A histidine on the face of a helix is the landmark of this site, with a lysine beside it and a patch of leucines and valine nearby. The target is an HPt domain-containing protein from Alteromonadaceae, and the binder is a helical minibinder of 63 residues. Every structure and every shift in binding here is computed, and none is measured.

Target sequence: MQEQPMVIDFDFGLRQLNGNRSLLYRLLRKFAAEYRTLDARLQVMMAEKDIANAENLVHTLKGVSGNLGCTAVYQTSRLVNEELKLGKPEPSSLKELIEQLNETIRVIEELPDDSHTPQASDAPADAKQQTLQALTQALQHHEYINDDKLNKWLAVLDFDNSHRQSLIDAVSSLEYDKALTIIEGATA

Starting binder: SDSEDMIEGAAEIIDVAKEEGDPALVLQIISNFIDRAKEEGDKEAEEAFEKMYQEYAEEVENQ

Here is the predicted structure of the unmutated complex.
């Protein structure tokens, strides 16, 4: 028995958003809400013979789905988009697109709602603490930290200039244990 | 073209991200799109995303 293809490639979607799962889920939910009415919108456009707007709608769906990792919608919308460009949309291709879209929406609606259930300790009111955790985790796991990312983090963290420069030097030299020691000293 | 589709899809995502009110995150997302375009060798998309980054960074600075 063959495995069913996944409708969403979550690993791809996360990579596009720098690992920000909360944002990915919000974007996927917005995608589901925006395109829940696609079938009805396309039916109206097709009944009015408005192929140009139908093509534009499916073209945008293809681009968004491709960047979010909605692979099933991307692949089926790609075919429908080509048929609309030729003025020859096939009813079977449209049906398959709608079926894959509905399946994708169902998967999105079943996603964990952790990003919509705030905890007092997880509230975004303390951006400084969240930034410190991200920097510390990156250093502990020896993750690459480019200069632009480090500078953005340090702008939030409000270290004095001496600690800031020492930390920049340590990270640039890949001396991450030293960087962790500097952070501990600055936050004690 | 495939570059054009990627750019349009990413622009929609960036517009949604702008509505969340976190400019630093939006710039980070655009930077990731720049990095992906570089990895794929897509110079047209890379230049388009670099332009988006610059324009948004200037917009945020002037607010």
């Amino acid at each position: 028995m063959q495995e069913q293809p996944m409708v969403i490639d979550f690993d791809f979607g996360l990579r596009q958003l720098n690992g920000n799962r909360s944002l990915l889920y919000r974007l996927l939910r917005k995608f589901a809400a925006e395109y829940r009415t696609l079938d009805a919108r396309l039916q109206v456009m097709m009944a009015e013979k408005d192929i140009a707007n139908a093509e534009n709608l499916v073209h945008t769906l293809k681009g968004v789905s491709g960047n979010l990792g909605c692979t099933a919608v991307y692949q089926t919308s790609r075919l429908v988009n080509e048929e609309l460009k030729l003025g020859k949309p096939e009813p079977s291709s449209l049906k398959e697109l709608i079926e894959q879209l509905n399946e994708t929406i169902r998967v999105i609606e079943e996603l964990p709602d952790d990003s919509h259930t705030p905890q007092a300790s997880d509230a975004p009111a303390d951006a400084k603490q969240q930034t410190l955790q991200a920097l510390t985790q990156a250093l502990q796991h020896h993750e690459y930290i480019n200069d632009d990312k480090l500078n953005k983090w340090l702008a939030v963290l409000d270290f004095d200039n001496s600690h800031r420069q020492s930390l920049i030097d340590a990270v640039s030299s890949l001396e991450y244990d030293k960087a962790l020691t500097i952070i501990e000293g600055a936050t004690a | 073209s495939d570059s054009e589709d990627m750019i349009e899809g990413a622009a929609e995502i960036i517009d949604v991200a702008k509505e969340e009110g976190d400019p630093a995150l939006v710039l980070q997302i655009i930077s990731n799109f720049i990095d992906r375009a570089k990895e794929e060798g897509d110079k047209e998309a890379e230049e388009a995303f670099e332009k988006m980054y610059q324009e948004y960074a200037e917009e945020v600075e002037n607010q």

Binder helix 1 lies along the site. Its D5 and E8 hydrogen-bond to that histidine, target H59, its I13 and V16 settle around target L27, and its E20 pairs with target R26. From helix 2, I29 rests on target L17 and L23, while R36 reaches target F12 and Q16. Each trial modifies the parent sequence, meaning the best design so far, and is compared with it.

## Trial 1: A24V

A24V, in binder helix 2, is predicted to be advantageous and enters the parent sequence. Neither alanine nor valine touches the target consistently, so direct contacts do not explain the gain.

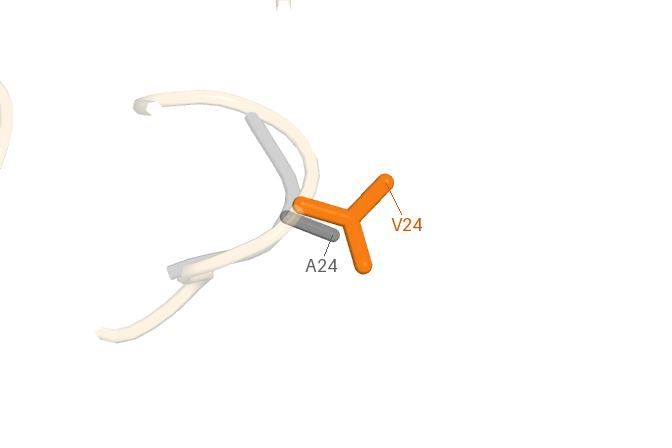
A24V, with the old side chain gray and the new one orange; target residues, blue in the close-ups, are too distant to appear here. The close-ups each come from a single predicted structure, whose polar contacts are dashed; a bond that most other predictions lack is treated as absent in the text.

## Trial 2: E19D and D22P

With E19D in helix 1 and D22P in the following loop, the design ranks far lower and is dropped. In the parent sequence, binder E19 forms a salt bridge with target R26, and binder D22 with target K178. The variant cannot be placed reliably on the target. Aspartate shortens one acid's reach, while proline removes the other acid and constrains the backbone; either could be responsible.

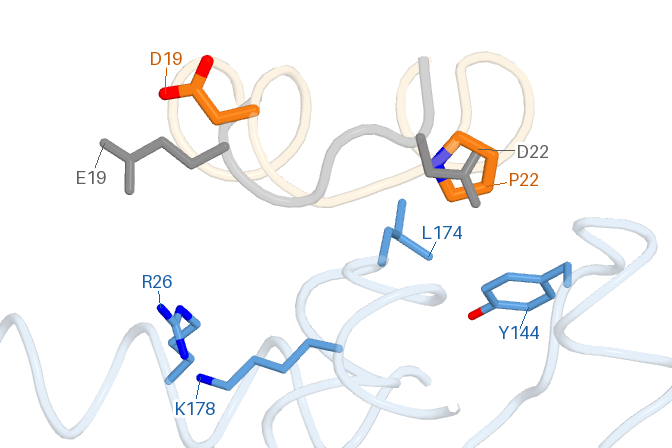
D22P and E19D, with target R26, Y144, L174 and K178.

## Trial 3: D5E and I13L

Combining D5E and I13L in helix 1 is predicted to be severely damaging, and the parent sequence stands. Binder D5 engages target H59 and K62, and binder I13 nestles against target L27, N67 and L68. No dependable binding mode emerges afterwards. Both changes look conservative, but a longer acid or a relocated branch may spoil a close fit.

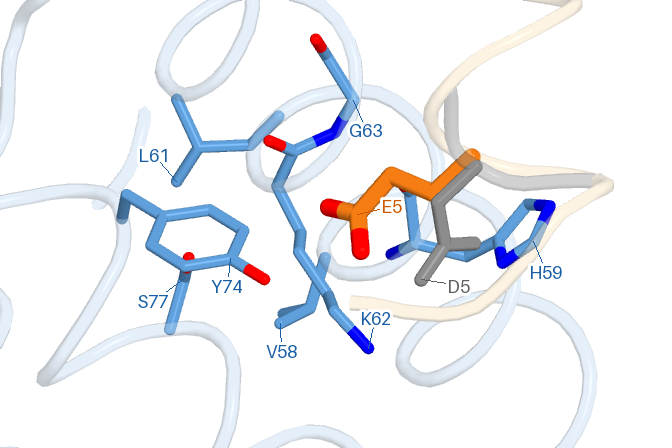
D5E overlaid on the earlier pose, near target H59, K62, G63 and Y74.

## Trial 4: M6Y

The modelled interaction gets weaker with M6Y in helix 1, so methionine stays. Binder M6 makes a backbone hydrogen bond with target N67. Tyrosine also bonds to N67 and leans on target G63, but the binder shifts. Its N32 gains contact with target Q16, while its D5 loses the bond to target H59, and its D2 leaves target K62 and approaches the like-charged E55. Accommodating the ring seems to cost more than it returns.

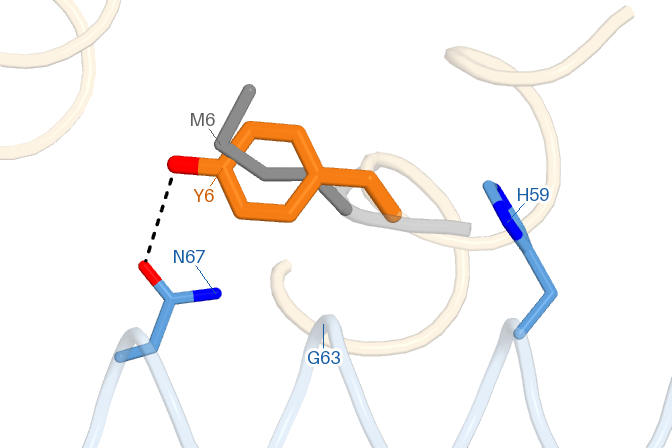
M6Y beside target H59, G63 and N67.

## Trial 5: A10L and E19W

A10L with E19W, both in helix 1, is predicted to bind much worse, and neither is kept. Binder A10 only grazes target N67, and binder E19 pairs with target R26; where the variant sits is uncertain. Leucine may lack room, or tryptophan may be a poor substitute for a charge pair, but the effects cannot be separated.

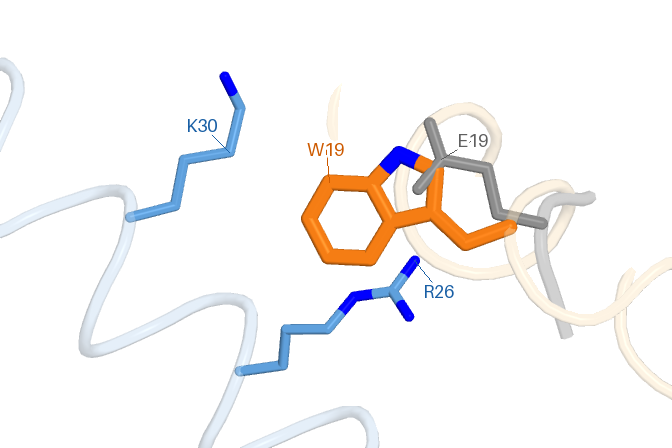
E19W overlaid on the earlier pose, with target R26 and K30.

## Trial 6: E61A

E61A, in helix 3, leaves the ranking about level and is not adopted. Neither side chain has a lasting contact with the target, which fits a position lying outside the interface.

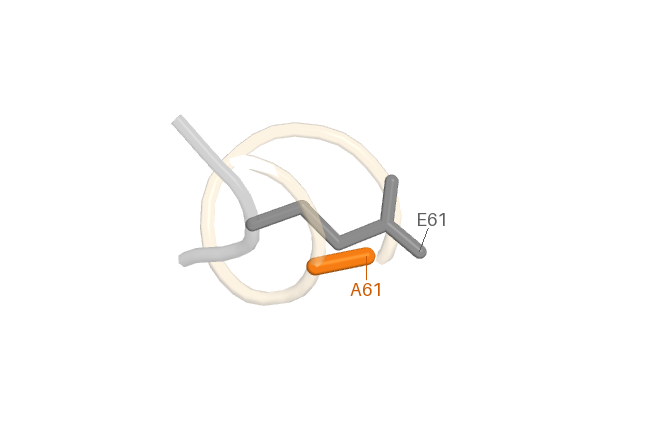
E61A, with no target residue near enough to draw.

## Trial 7: Q28N

Q28N in helix 2 is predicted to be tolerated, without displacing the parent sequence. Binder Q28 rests against target N18, which the shorter asparagine hardly reaches. The glutamine's contact apparently contributes little.

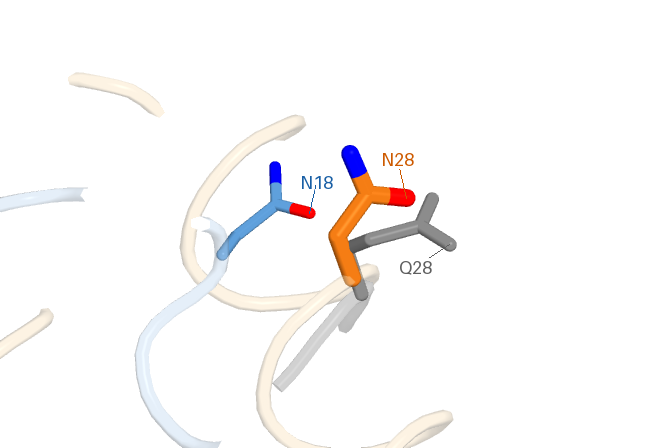
Q28N next to target N18.

## Trial 8: D5E and E20K

D5E and E20K, at opposite ends of helix 1, together rank lower and are discarded. Binder E5 keeps the salt bridge to target K62 but loses aspartate's hydrogen bond to H59. Binder K20 still lies against target L23, exchanging the salt bridge with R26 for a hydrogen bond to S22. As the pose moves, binder E8 also lets go of target H59. Both the charge reversal near an arginine and the loosening around the histidine are plausible costs.

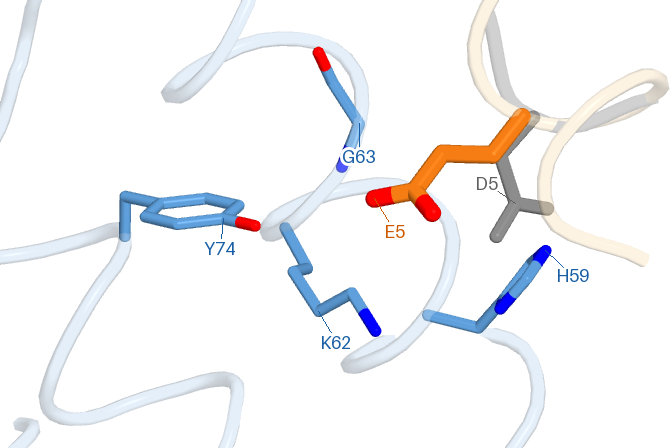
D5E among target H59, K62, G63 and Y74.

## Trial 9: M6F and E19K

The helix 1 pair M6F and E19K is predicted to bind worse, leaving the parent sequence unchanged. Binder F6 preserves the backbone bond with target N67 and adds nothing new. Binder K19 has no stable partner where glutamate paired with target R26, and the backbone bond between binder V16 and R26 disappears. The losses point toward the charge reversal, although phenylalanine may contribute.

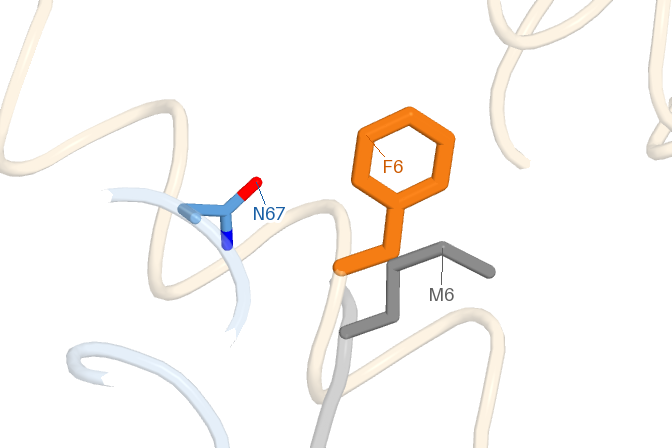
M6F with target N67.

## Trial 10: E8N

E8N in helix 1 makes little difference to predicted binding and is not carried forward. The hydrogen bond from binder E8 to target H59 goes, while binder R36 gains one to the backbone of target G66. Either the histidine contact is dispensable or the new bond compensates.

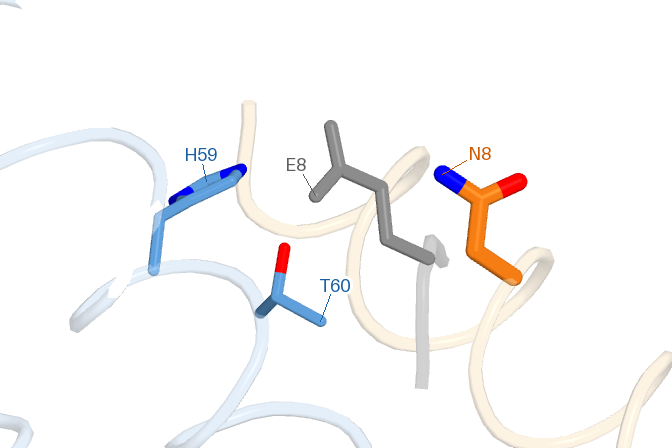
E8N near target H59 and T60.

## Trial 11: E12I

The modelled interaction holds about steady with E12I in helix 1, so the parent sequence keeps glutamate. Binder E12 only brushes target V64, whereas isoleucine sits against it. A hydrophobic side chain suits a valine neighbour, but the closer contact brings no evident benefit.

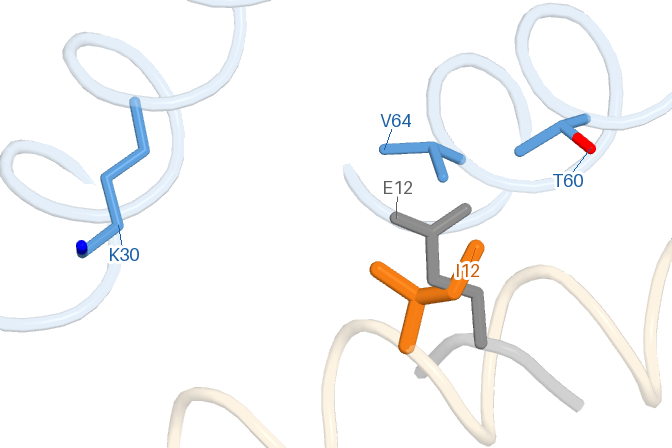
E12I with target K30, T60 and V64.

## Trial 12: D5A and Q28L

D5A in helix 1 and Q28L in helix 2 together rank higher, and both join the parent sequence. Binder A5 gives up aspartate's hydrogen bond to target H59 and salt bridge to K62, retaining only light contact there and with G63 and N67. Binder L28 lies against target N18, as glutamine did. The pose adjusts, bringing binder N32 against target Q16.

A small, helix-favoring alanine may let the binder settle differently, or leucine may offer a better packing surface. Neither can take sole credit, but the aspartate's polar contacts are evidently not essential in this combination.

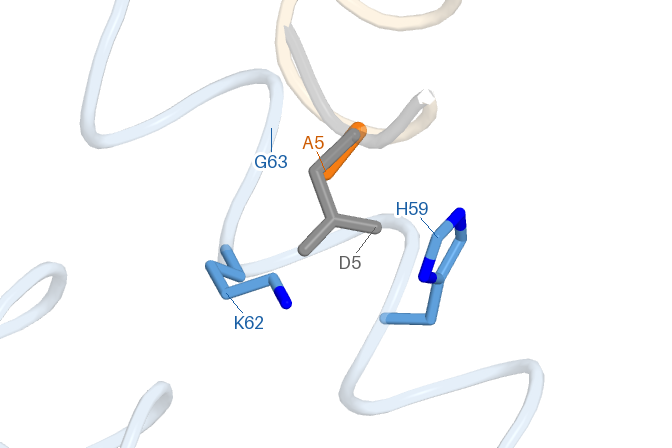
D5A facing target H59, K62 and G63.

## Trial 13: A5N and N32H

A5N in helix 1 plus N32H in helix 2 is predicted to be highly damaging, and both are dropped. Binder A5 skims the target around H59 and G63, while binder N32 bonds to the backbone of target R15 and contacts Q16. The variant finds no convincing placement. Histidine may not reproduce asparagine's bonding geometry, and a larger polar group at position 5 may fit the adjusted pose poorly.

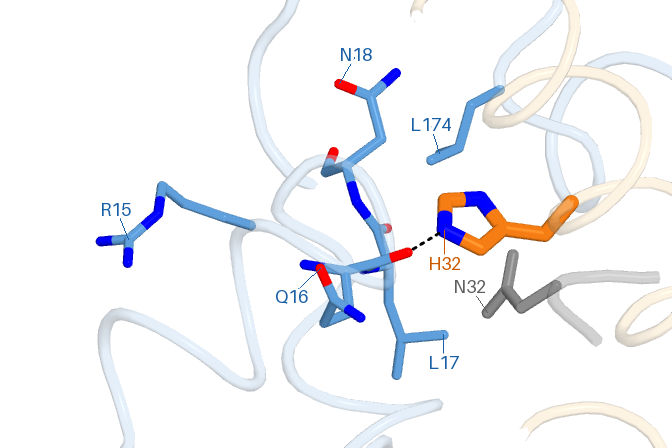
N32H with target R15, Q16, L17 and N18.

## Trial 14: G9Y

With G9Y in helix 1, the modelled interaction gets much weaker, and glycine stays. Binder G9 lightly touches target G63, V64 and N67. Tyrosine reaches target K30, E34, T60 and V64, but the binder is displaced. Its D2 loses salt bridges to target K62 and R78 and nears E55, and its M6 loses the backbone bond with target N67. Glycine probably permits a close approach of the helices, which the ring prevents despite its new contacts.

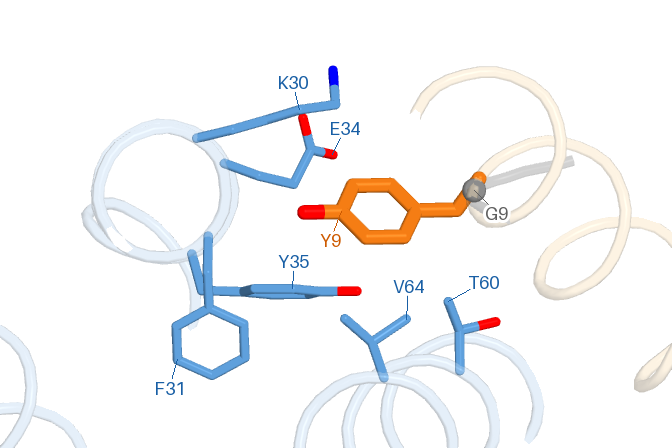
G9Y among target K30, E34, T60 and V64.

## Trial 15: R36Y

R36Y in helix 2 is predicted to bind better and becomes part of the parent sequence. Binder R36 lies on target F12 and hydrogen-bonds to N67. Tyrosine forgoes that bond and lies against both F12 and Q16, while binder F33 leaves Q16 as the pose shifts. An aromatic ring likely suits the phenylalanine better, and removing a positive charge near target R15 may also help.

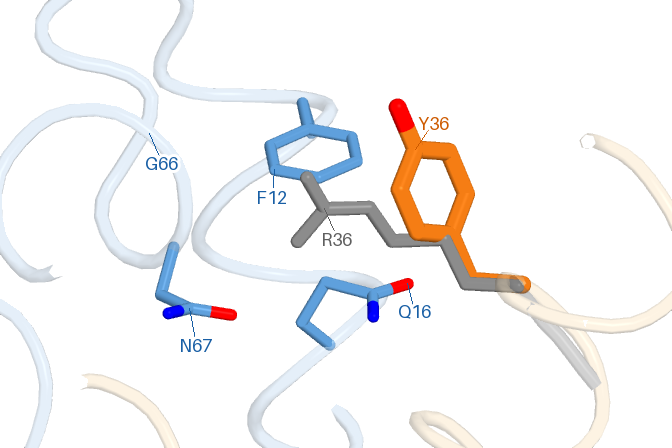
R36Y with target F12, Q16, G66 and N67.

## Trial 16: D2E and E19D

Making D2E and E19D in helix 1 sends the design far down the ranking, so neither is retained. The salt bridges survive, from binder position 2 to target K62 and R78 and from binder position 19 to target R26. The longer E2 also comes close to target E82, a possible repulsion, but the contacts hardly explain so large a loss. E19D also features in trial 2, which casts suspicion on it without isolating it.

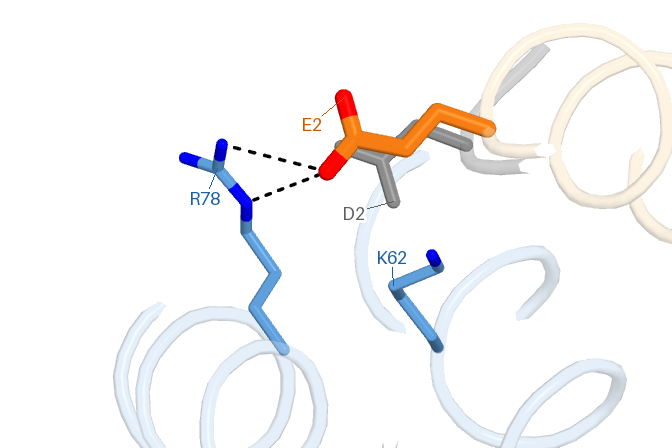
D2E beside target K62 and R78.

## Trial 17: Y36R and E61A

Y36R in helix 2 with E61A in helix 3 is predicted to be damaging, and the parent sequence stands. Binder R36 keeps contact with target F12 and recovers the bond to N67, while binder F33 replaces the tyrosine against target Q16. Position 61 still has no steady contact. Since E61A alone is neutral and R36Y alone is favorable, losing the tyrosine is the likely cause.

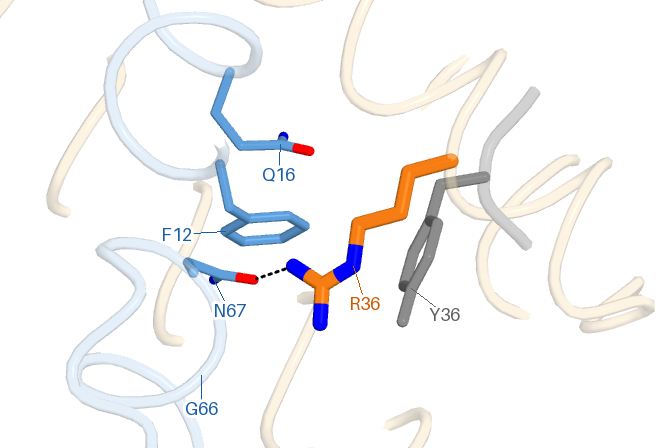
Y36R with target F12, Q16, G66 and N67.

## Trial 18: E12L and K38R

The modelled interaction gets stronger with E12L in helix 1 and K38R in helix 2, and both are kept. Binder L12, like the glutamate, only grazes target T60 and V64, and neither residue at binder position 38 engages the target steadily. The contacts leave the gain unexplained. Hydrophobicity at position 12 is not a sufficient account either, given the neutral E12I in an earlier parent sequence.

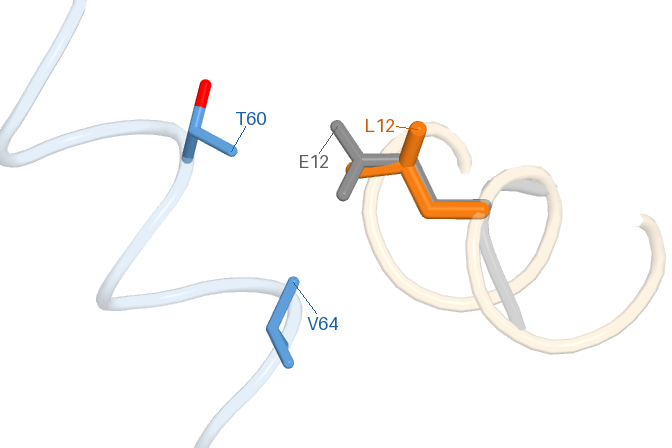
E12L near target T60 and V64.

## The resulting design

The best design comes from trial 18 and carries D5A, E12L, A24V, Q28L, R36Y and K38R. It ranks far above the start, and its interface is predicted with confidence.

Final binder: SDSEAMIEGAALIIDVAKEEGDPVLVLLIISNFIDYAREEGDKEAEEAFEKMYQEYAEEVENQ

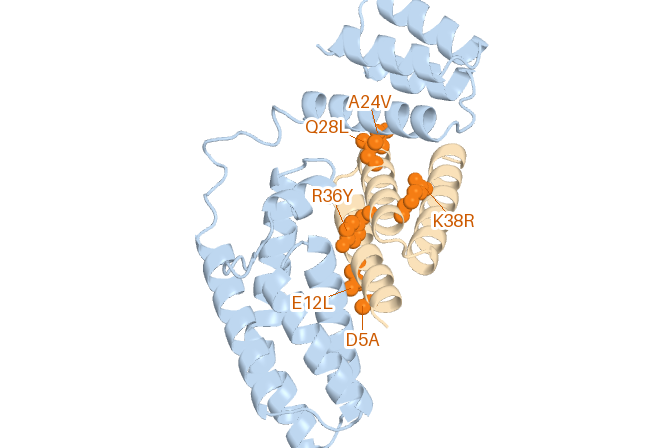
The final complex, with the target pale blue, the binder pale orange and side chains that differ from the start as orange spheres.

## What this target wants

The predictions favor a first helix with a hydrophobic centre and acidic ends. Binder I13 and V16 cover the patch around target L27, binder D2 pairs with target K62 and R78, and binder E19 and E20 pair with target R26. Small residues suit the stretch facing target H59 and G63: glycine at binder position 9 and, at least alongside L28, alanine at 5. Binder M6 supplies a backbone bond with target N67, whereas the bond from binder E8 to H59 appears replaceable.

On helix 2, the clearest preference is for tyrosine over arginine at position 36, against target F12 and Q16. The favored design also has the small amide of N32 bonding to target N18 and the R15 backbone, hydrophobic L28 and I29 against target N18 and L17, and an acid, E39, opposite target R15.

The predictions argue against tyrosine at binder position 9 and aromatic rings at 6. On the less certain evidence of paired changes, they also discourage lysine facing target R26, altering the length of the acids at binder positions 2 and 19, and replacing binder I13 or N32. Added contacts tend not to pay when they pull the start of helix 1 away from its charged partners.